Mutating a minibinder against a DUF4176 protein

The target was a DUF4176 domain-containing protein from Eubacteriales. Its binding site combined a strand available for backbone pairing with neighbouring loops that carried both hydrophobic and charged side chains.

The target sequence, possibly one domain of the protein, was: MRYYPVGTVVSVKDSNAMLMIAGYLPNVKEGKVYDYFGVAYPFGMLKMDDYICFDHKIIDKVVHMGYSDSQTEEFLDRYEEMLGLLKGNNHSEGFGE

The starting minibinder, 63 residues long, was: SYSDLSKEEKADVNTERMKELLAFIKRNKLPDDVRAAYLLIIKILRNGGELDGIRIVKPSELQ

This is the structural model for those sequences.
Amino acid sequence: MRYYPVGTVVSVKDSNAMLMIAGYLPNVKEGKVYDYFGVAYPFGMLKMDDYICFDHKIIDKVVHMGYSDSQTEEFLDRYEEMLGLLKGNNHSEGFGE
Amino acid sequence: SYSDLSKEEKADVNTERMKELLAFIKRNKLPDDVRAAYLLIIKILRNGGELDGIRIVKPSELQ
Repeated sequence: MRYYPVGTVVSVKDSNAMLMIAGYLPNVKEGKVYDYFGVAYPFGMLKMDDYICFDHKIIDKVVHMGYSDSQTEEFLDRYEEMLGLLKGNNHSEGFGE
Repeated sequence: SYSDLSKEEKADVNTERMKELLAFIKRNKLPDDVRAAYLLIIKILRNGGELDGIRIVKPSELQ
């Protein structure tokens, strides 16, 4: 499945909540790798100063697609490739051919 | 900082934050979308700050 651009608003599975994608591959201390980080729609970080890290699989539907042009599409193609390498290469010592 | 806390200390912080958010949404008539967002955050905090595929992360936990 294709990853979504920054600014995309998505709904969350088993919830009425919506999130806005603000970036990719958050560098979380002692955490697993997540696909995205974002903020709660519509208020962002009002009342809380936390980021919400999440995987593509928890997305129910796209409520509004973020701005996209050819540069966005090229980045998302590279991001998909990078995640494939990163997740595969994190286990790559087992790939020893 | 939060990242330095033990698992039990983090759970206590998350519980207190959850209680504060619950009180906030009870005191205020929030729009449905705002209320839904806070309810998701509360659900995650109740589960220790992480569910399958979603996690609340404080700035101190970012590198």

Nothing was tested in an assay; all structures and effects on binding were a model's predictions.

In the starting complex, the binder's strand, Ile54 to Val57, made backbone hydrogen bonds with target Tyr51 and Cys53. Its first two helices lay against the target loop running from Pro42 to Asp50. Each variant was built on the best design so far, called the template, and compared with it.

The first variant, Ile41Val + Glu50Ser, was expected to bind about as well as the template. Valine, in the second helix, still reached target Met48, while serine, in the following loop, gave up a hydrogen bond to target Tyr34. Binder Lys10 gained a salt bridge to target Glu30, which may have compensated. Neither mutation was kept.

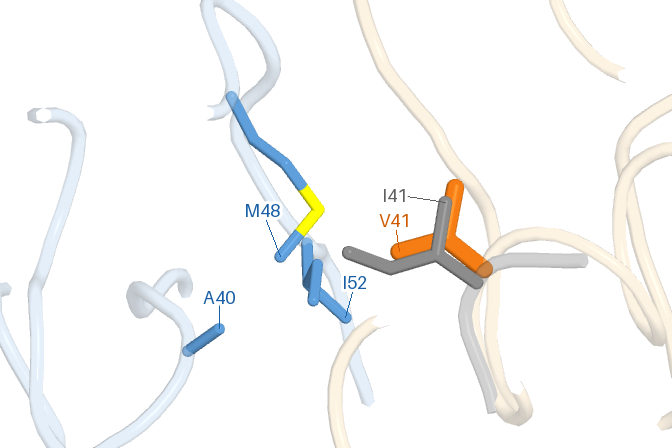
Ile41Val near target Ala40, Met48 and Ile52, with the old side chain gray, the new one orange and target residues blue. These views use one predicted model apiece and draw its polar contacts as dashes; the text follows the consensus of the predictions, so the two can differ.

Asn28Asp left predicted binding essentially unchanged. This loop position had no lasting contact with the target as either an amide or an acid, which probably explained why the added charge mattered so little. The template stayed as it was.

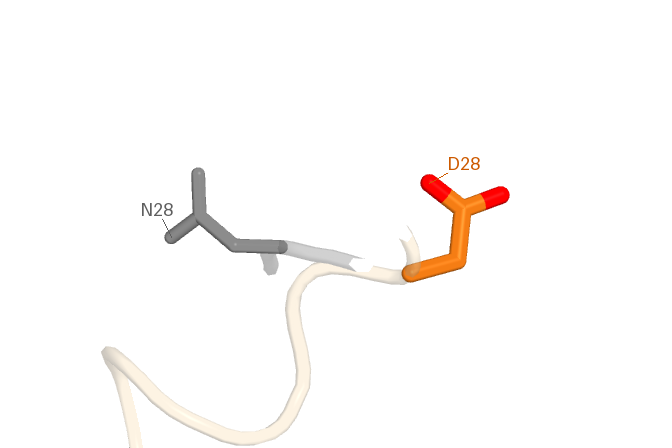
Asn28Asp, with no target residue close enough to draw.

Tyr38Gln + Arg55Ala was expected to be a far weaker binder. Tyr38, in the second helix, had rested against target Phe43 and Lys47 and hydrogen-bonded to the backbone of Leu46; glutamine retained only Phe43. In the strand, alanine preserved arginine's contacts with target Tyr34 and Cys53. That pointed toward the missing tyrosine, although the mutations were not tested separately.

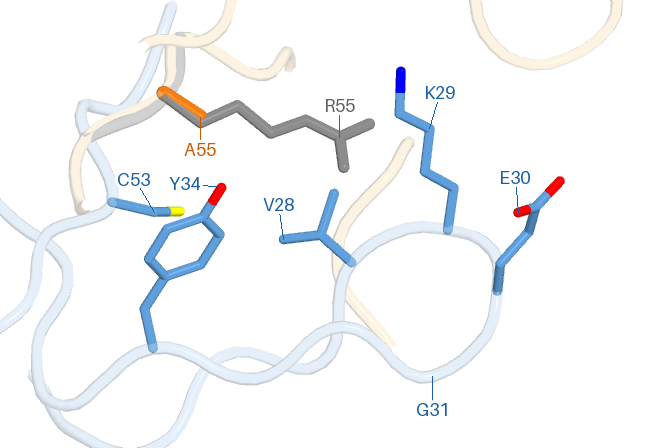
Arg55Ala beside target Val28, Lys29, Glu30, Tyr34 and Cys53.

With Gly53Phe, the prediction was a much weaker binder. Glycine, just before the binder's strand, had made a backbone hydrogen bond with target Asp55, and the variant could not be placed reliably on the target. Perhaps the ring had no room, or the loop needed a backbone shape that glycine adopts most easily.

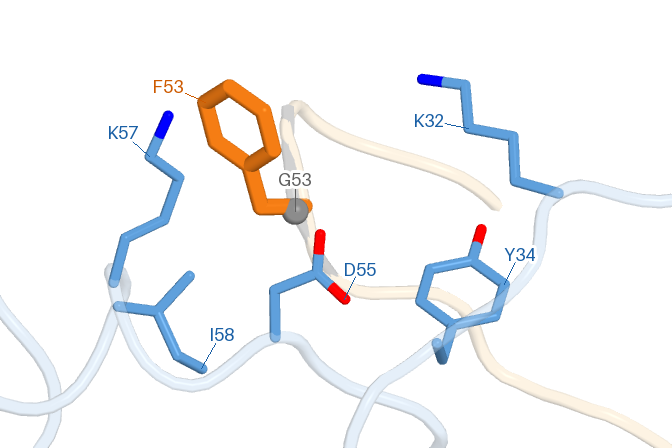
Gly53Phe among target Tyr34, Asp55, Lys57 and Ile58.

Leu40Gln + Arg55Glu was also expected to bind far more weakly, and its position on the target was uncertain. In the template, Leu40 in the second helix touched target Ala17, and Arg55 lay against target Tyr34. Making a hydrophobic contact polar could have hurt, as could bringing an acid near target Glu30.

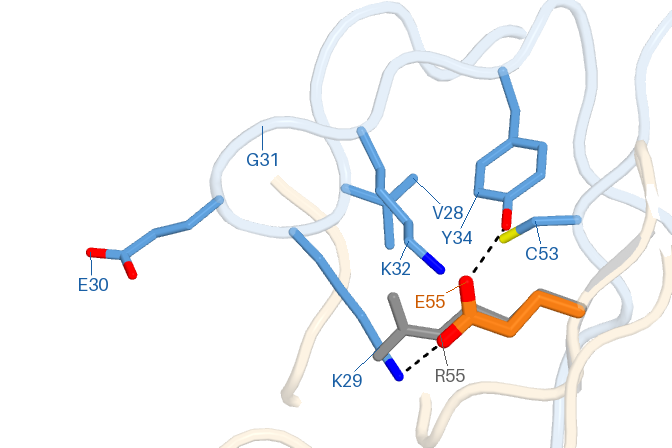
Arg55Glu with target Val28, Glu30, Lys32, Tyr34 and Cys53.

For Ala37Gly + Arg55Lys, binding was expected to stay about level. Without its methyl group, position 37 in the second helix only grazed target Phe43, though binder Ile41 now reached that ring. Lysine kept the positive charge and the contacts with target Tyr34 and Cys53, apparently an adequate substitute for arginine. The pair was not carried forward.

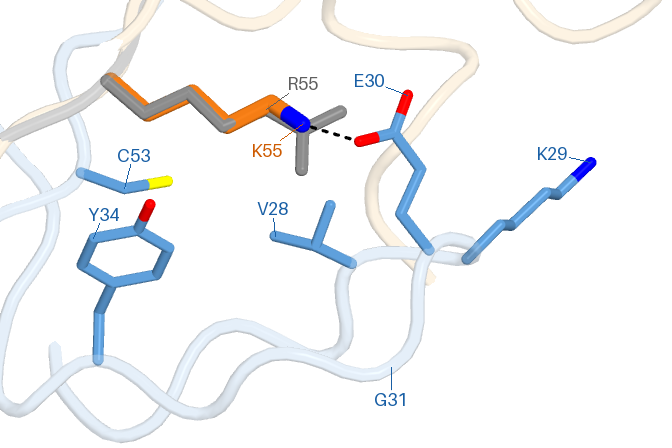
Arg55Lys beside target Val28, Glu30, Tyr34 and Cys53.

Glu50Ala + Asp52Trp was expected to be neither a stronger nor a weaker binder. In the loop before the strand, alanine lost the hydrogen bond to target Tyr34, and tryptophan leaned against target Lys57 where aspartate had formed a salt bridge. These acids therefore seemed replaceable, but the template stood.

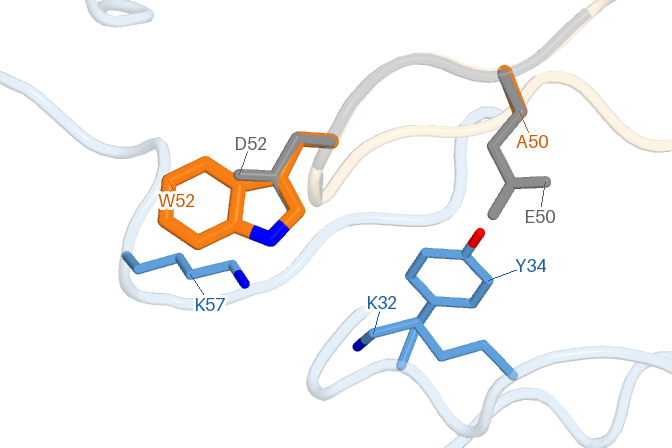
Asp52Trp and Glu50Ala near target Lys32, Tyr34 and Lys57.

Next came Ile56Pro + Leu62Met, expected to be a weaker binder. Methionine in the binder's tail kept target Tyr51 and added Pro26 and Phe37. Proline still touched target Asp50, but binder Pro59 lost its contact with target Asp49. Because proline restricts the backbone and lacks an amide hydrogen, it may have strained the strand, whatever the tail gained.

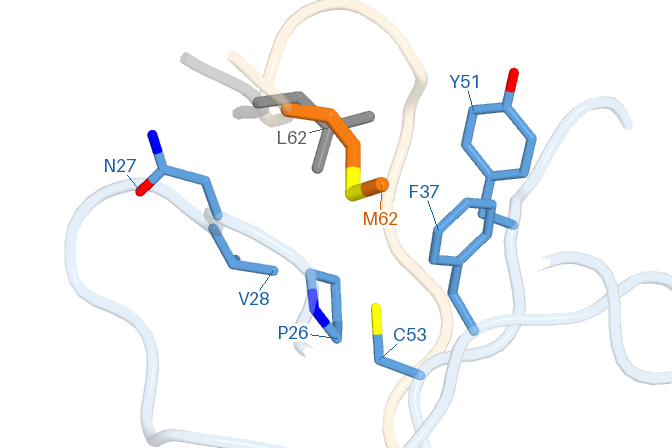
Leu62Met among target Pro26, Val28, Phe37 and Tyr51.

Glu61Arg + Leu62Phe likewise weakened predicted binding. Both tail positions came away from the target, giving up a backbone hydrogen bond to its Lys29 and packing against its Tyr51. Binder Lys58 also lost its salt bridge to target Asp50, suggesting a disturbance that spread beyond the mutated residues.

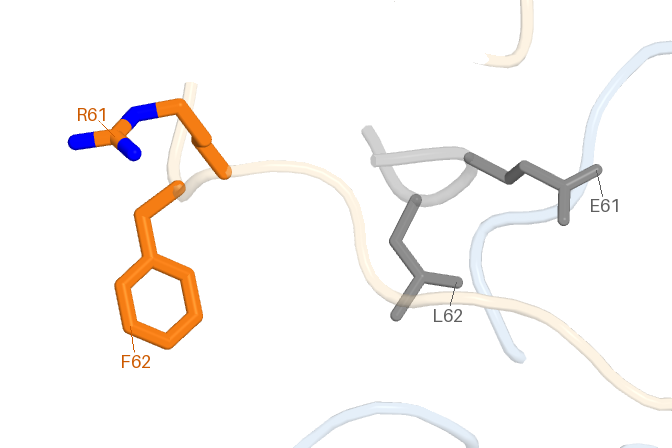
Leu62Phe and Glu61Arg, with the old binder laid onto the new pose and no target residue close enough to draw.

Arg17Gln + Ile54Leu was expected to be a comparable binder. In the first helix, glutamine replaced a salt bridge to target Asp50 with a hydrogen bond. In the strand, leucine kept target Phe54 and exchanged Ile52 for Ile58. Each seemed to trade one workable interaction for another, and neither was adopted.

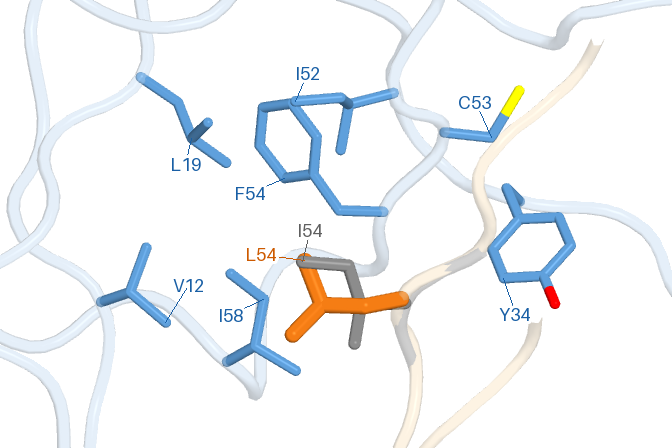
Ile54Leu among target Leu19, Ile52, Phe54 and Ile58.

Ile41Met alone made no appreciable difference to expected binding. The flexible, hydrophobic methionine kept target Met48 and extended to Phe43. It appeared to suit this patch, but the added contact brought no clear benefit, so isoleucine remained.

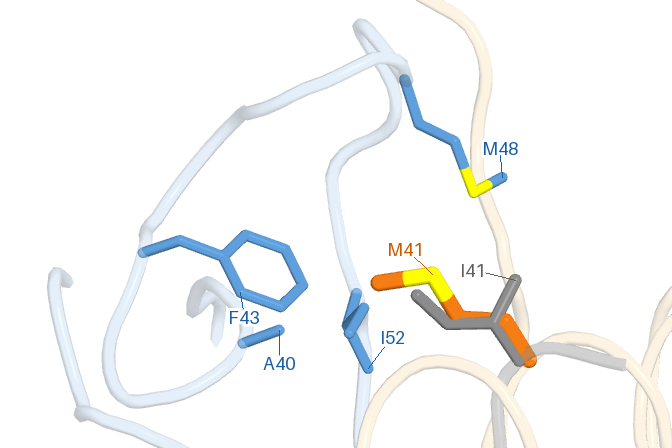
Ile41Met beside target Ala40, Phe43, Met48 and Ile52.

Phe24Glu was expected to be a stronger binder. Phenylalanine, in the first helix, had lain against target Lys47, whereas glutamate formed a salt bridge with it. Binder Arg17 also gained contact with target Met48. A lysine offers both a hydrocarbon stem and a charged tip, and from this position pairing with the charge was apparently more useful. This variant became the template.

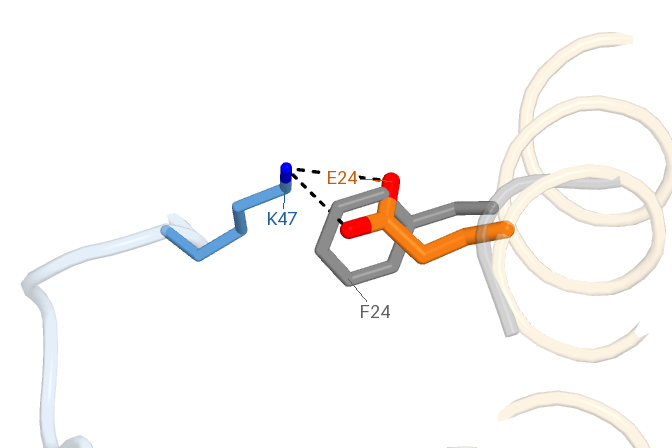
Phe24Glu beside target Lys47.

On that background, Lys43Leu + Ile54Val was predicted to bind more weakly. Lys43, in the second helix, had only brushed target Asp14, and leucine found no steady partner. Valine shifted from target Ile52 to Ile58 while keeping Phe54, and binder Leu21 lost target Met48. Leucine at 54 had made the same shift in a neutral variant, so that exchange alone did not explain the result.

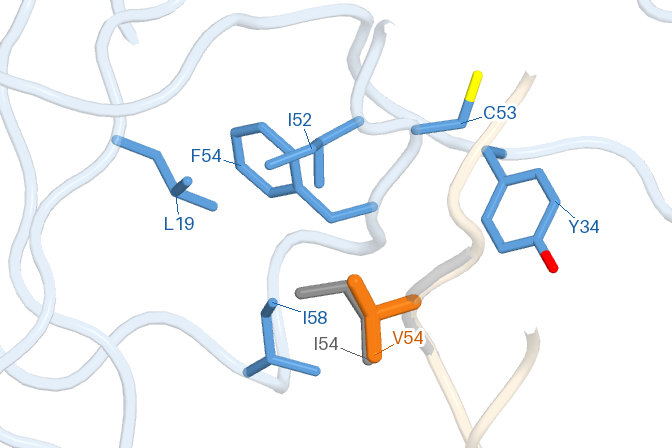
Ile54Val among target Leu19, Ile52, Phe54 and Ile58.

Asp33Phe + Gly53Val was expected to be a far weaker binder. Asp33, in the second helix, had touched target Pro42, and Gly53 had bonded to target Asp55, but no dependable arrangement emerged for the variant. The resemblance to Gly53Phe cast suspicion on the loss of glycine, without clearing Asp33Phe.

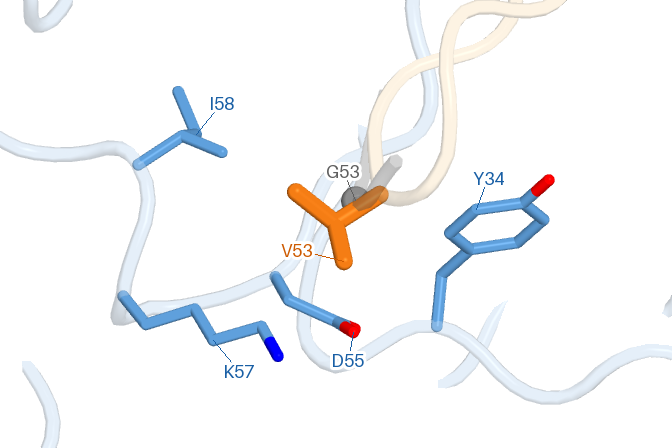
Gly53Val near target Tyr34, Asp55, Lys57 and Ile58.

For Glu24Ala + Arg55Tyr, the expectation was a weaker binder. Alanine removed the salt bridge to target Lys47. Tyrosine maintained the strand pairing with target Cys53, but merely rested against target Lys29, whose backbone arginine had hydrogen-bonded in this template. The binder's tail also lost backbone bonds to target Asn27 and Lys29. Either mutation could have contributed.

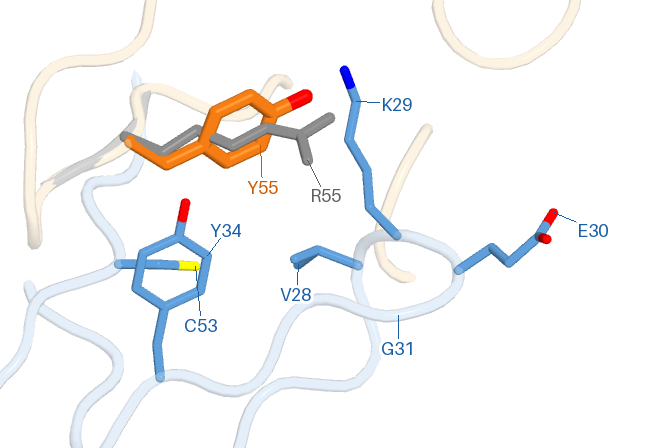
Arg55Tyr beside target Val28, Lys29, Tyr34 and Cys53.

Leu21Phe + Lys58Asn was expected to bind more strongly. In the first helix, phenylalanine spanned target Lys47 and Met48, where leucine had reached only Met48. Just past the strand, asparagine replaced salt bridges to target Asp49 and Asp50 with a hydrogen bond to Asp50. Binder Tyr38, Ile41 and Ile56 gained contacts with target Lys47, Phe43 and Met48, respectively. Closer packing around this loop plausibly helped, though the credit belonged to the pair. Both mutations joined Glu24 in the template.

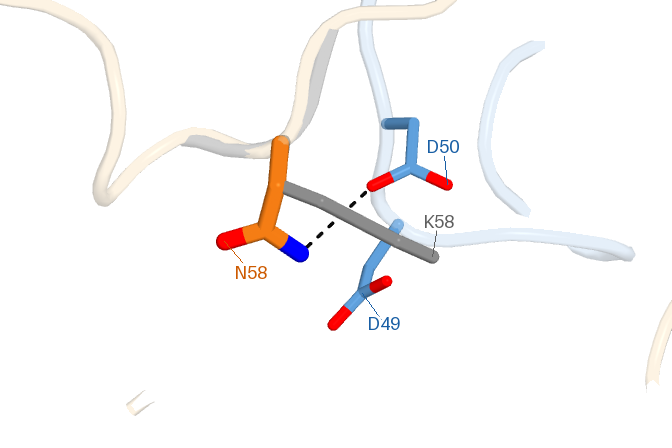
Lys58Asn beside target Asp49 and Asp50.

Val34Ile was expected to be an equivalent binder. Either side chain, projecting from the second helix, met target Pro42 and Phe43, so the extra carbon seemed to fit without adding anything useful. Valine was retained.

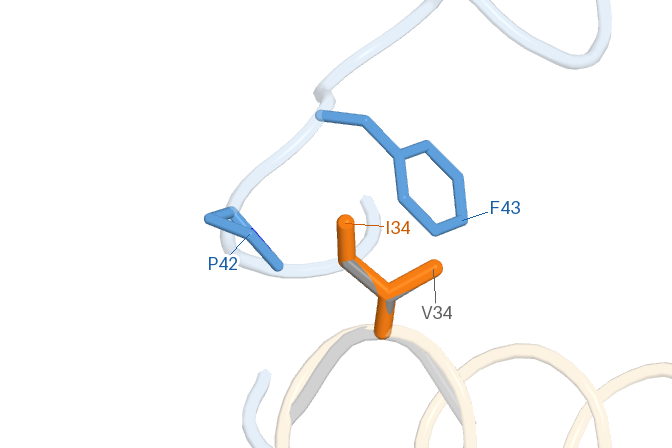
Val34Ile against target Pro42 and Phe43.

Ile41Arg made for a much weaker predicted binder. Arginine left target Phe43 and Met48 to form a salt bridge with Asp50. Meanwhile, binder Phe21 and Tyr38 lost target Lys47, and binder Ile56 lost target Met48. Since valine and methionine had been tolerated here in the starting design, the likely problem was a charge disrupting a hydrophobic cluster, at a cost the salt bridge could not repay.

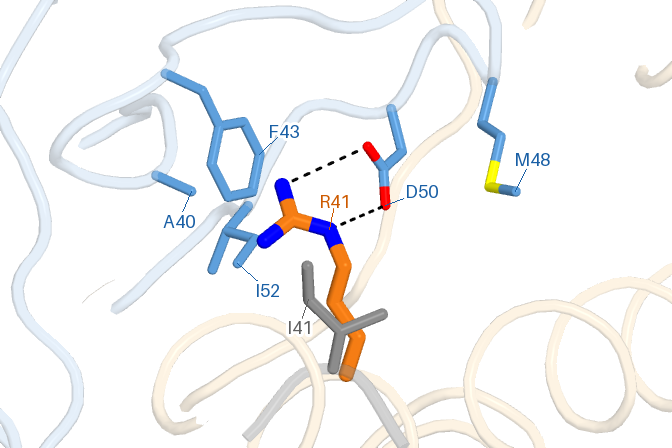
Ile41Arg among target Phe43, Met48, Asp50 and Ile52.

The best design overall carried Leu21Phe + Phe24Glu + Lys58Asn. Its interface was modelled with confidence, and it was expected to be a far stronger binder than the starting design.

Its sequence was: SYSDLSKEEKADVNTERMKEFLAEIKRNKLPDDVRAAYLLIIKILRNGGELDGIRIVNPSELQ

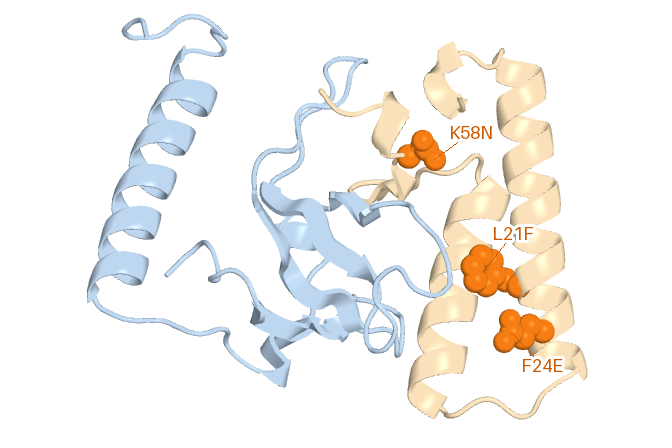
The final complex, with the target pale blue, the binder pale orange and side chains that differ from the start as orange spheres.

Taken together, the predictions favored a binder that paired its backbone with the target's strand and enclosed the loop bearing target Phe43, Lys47 and Met48. Along the binder's strand and its approach, that meant glycine at 53, hydrophobic residues at 54, 56 and 57, and probably arginine or lysine at 55. Around the target loop, it meant an acid at binder position 24 facing target Lys47, and hydrophobic side chains at binder positions 34 and 41. Aromatic rings at 21 and 38, and asparagine at 58, were favored too, on the evidence of paired mutations.

The predictions tolerated changes at binder positions 28, 50 and 52. They argued most directly against a bulky residue at 53 and arginine at 41, and less directly against proline in the strand or mutations that loosened the tail. A new salt bridge was favored where the surrounding packing survived, and disfavored where it displaced that packing.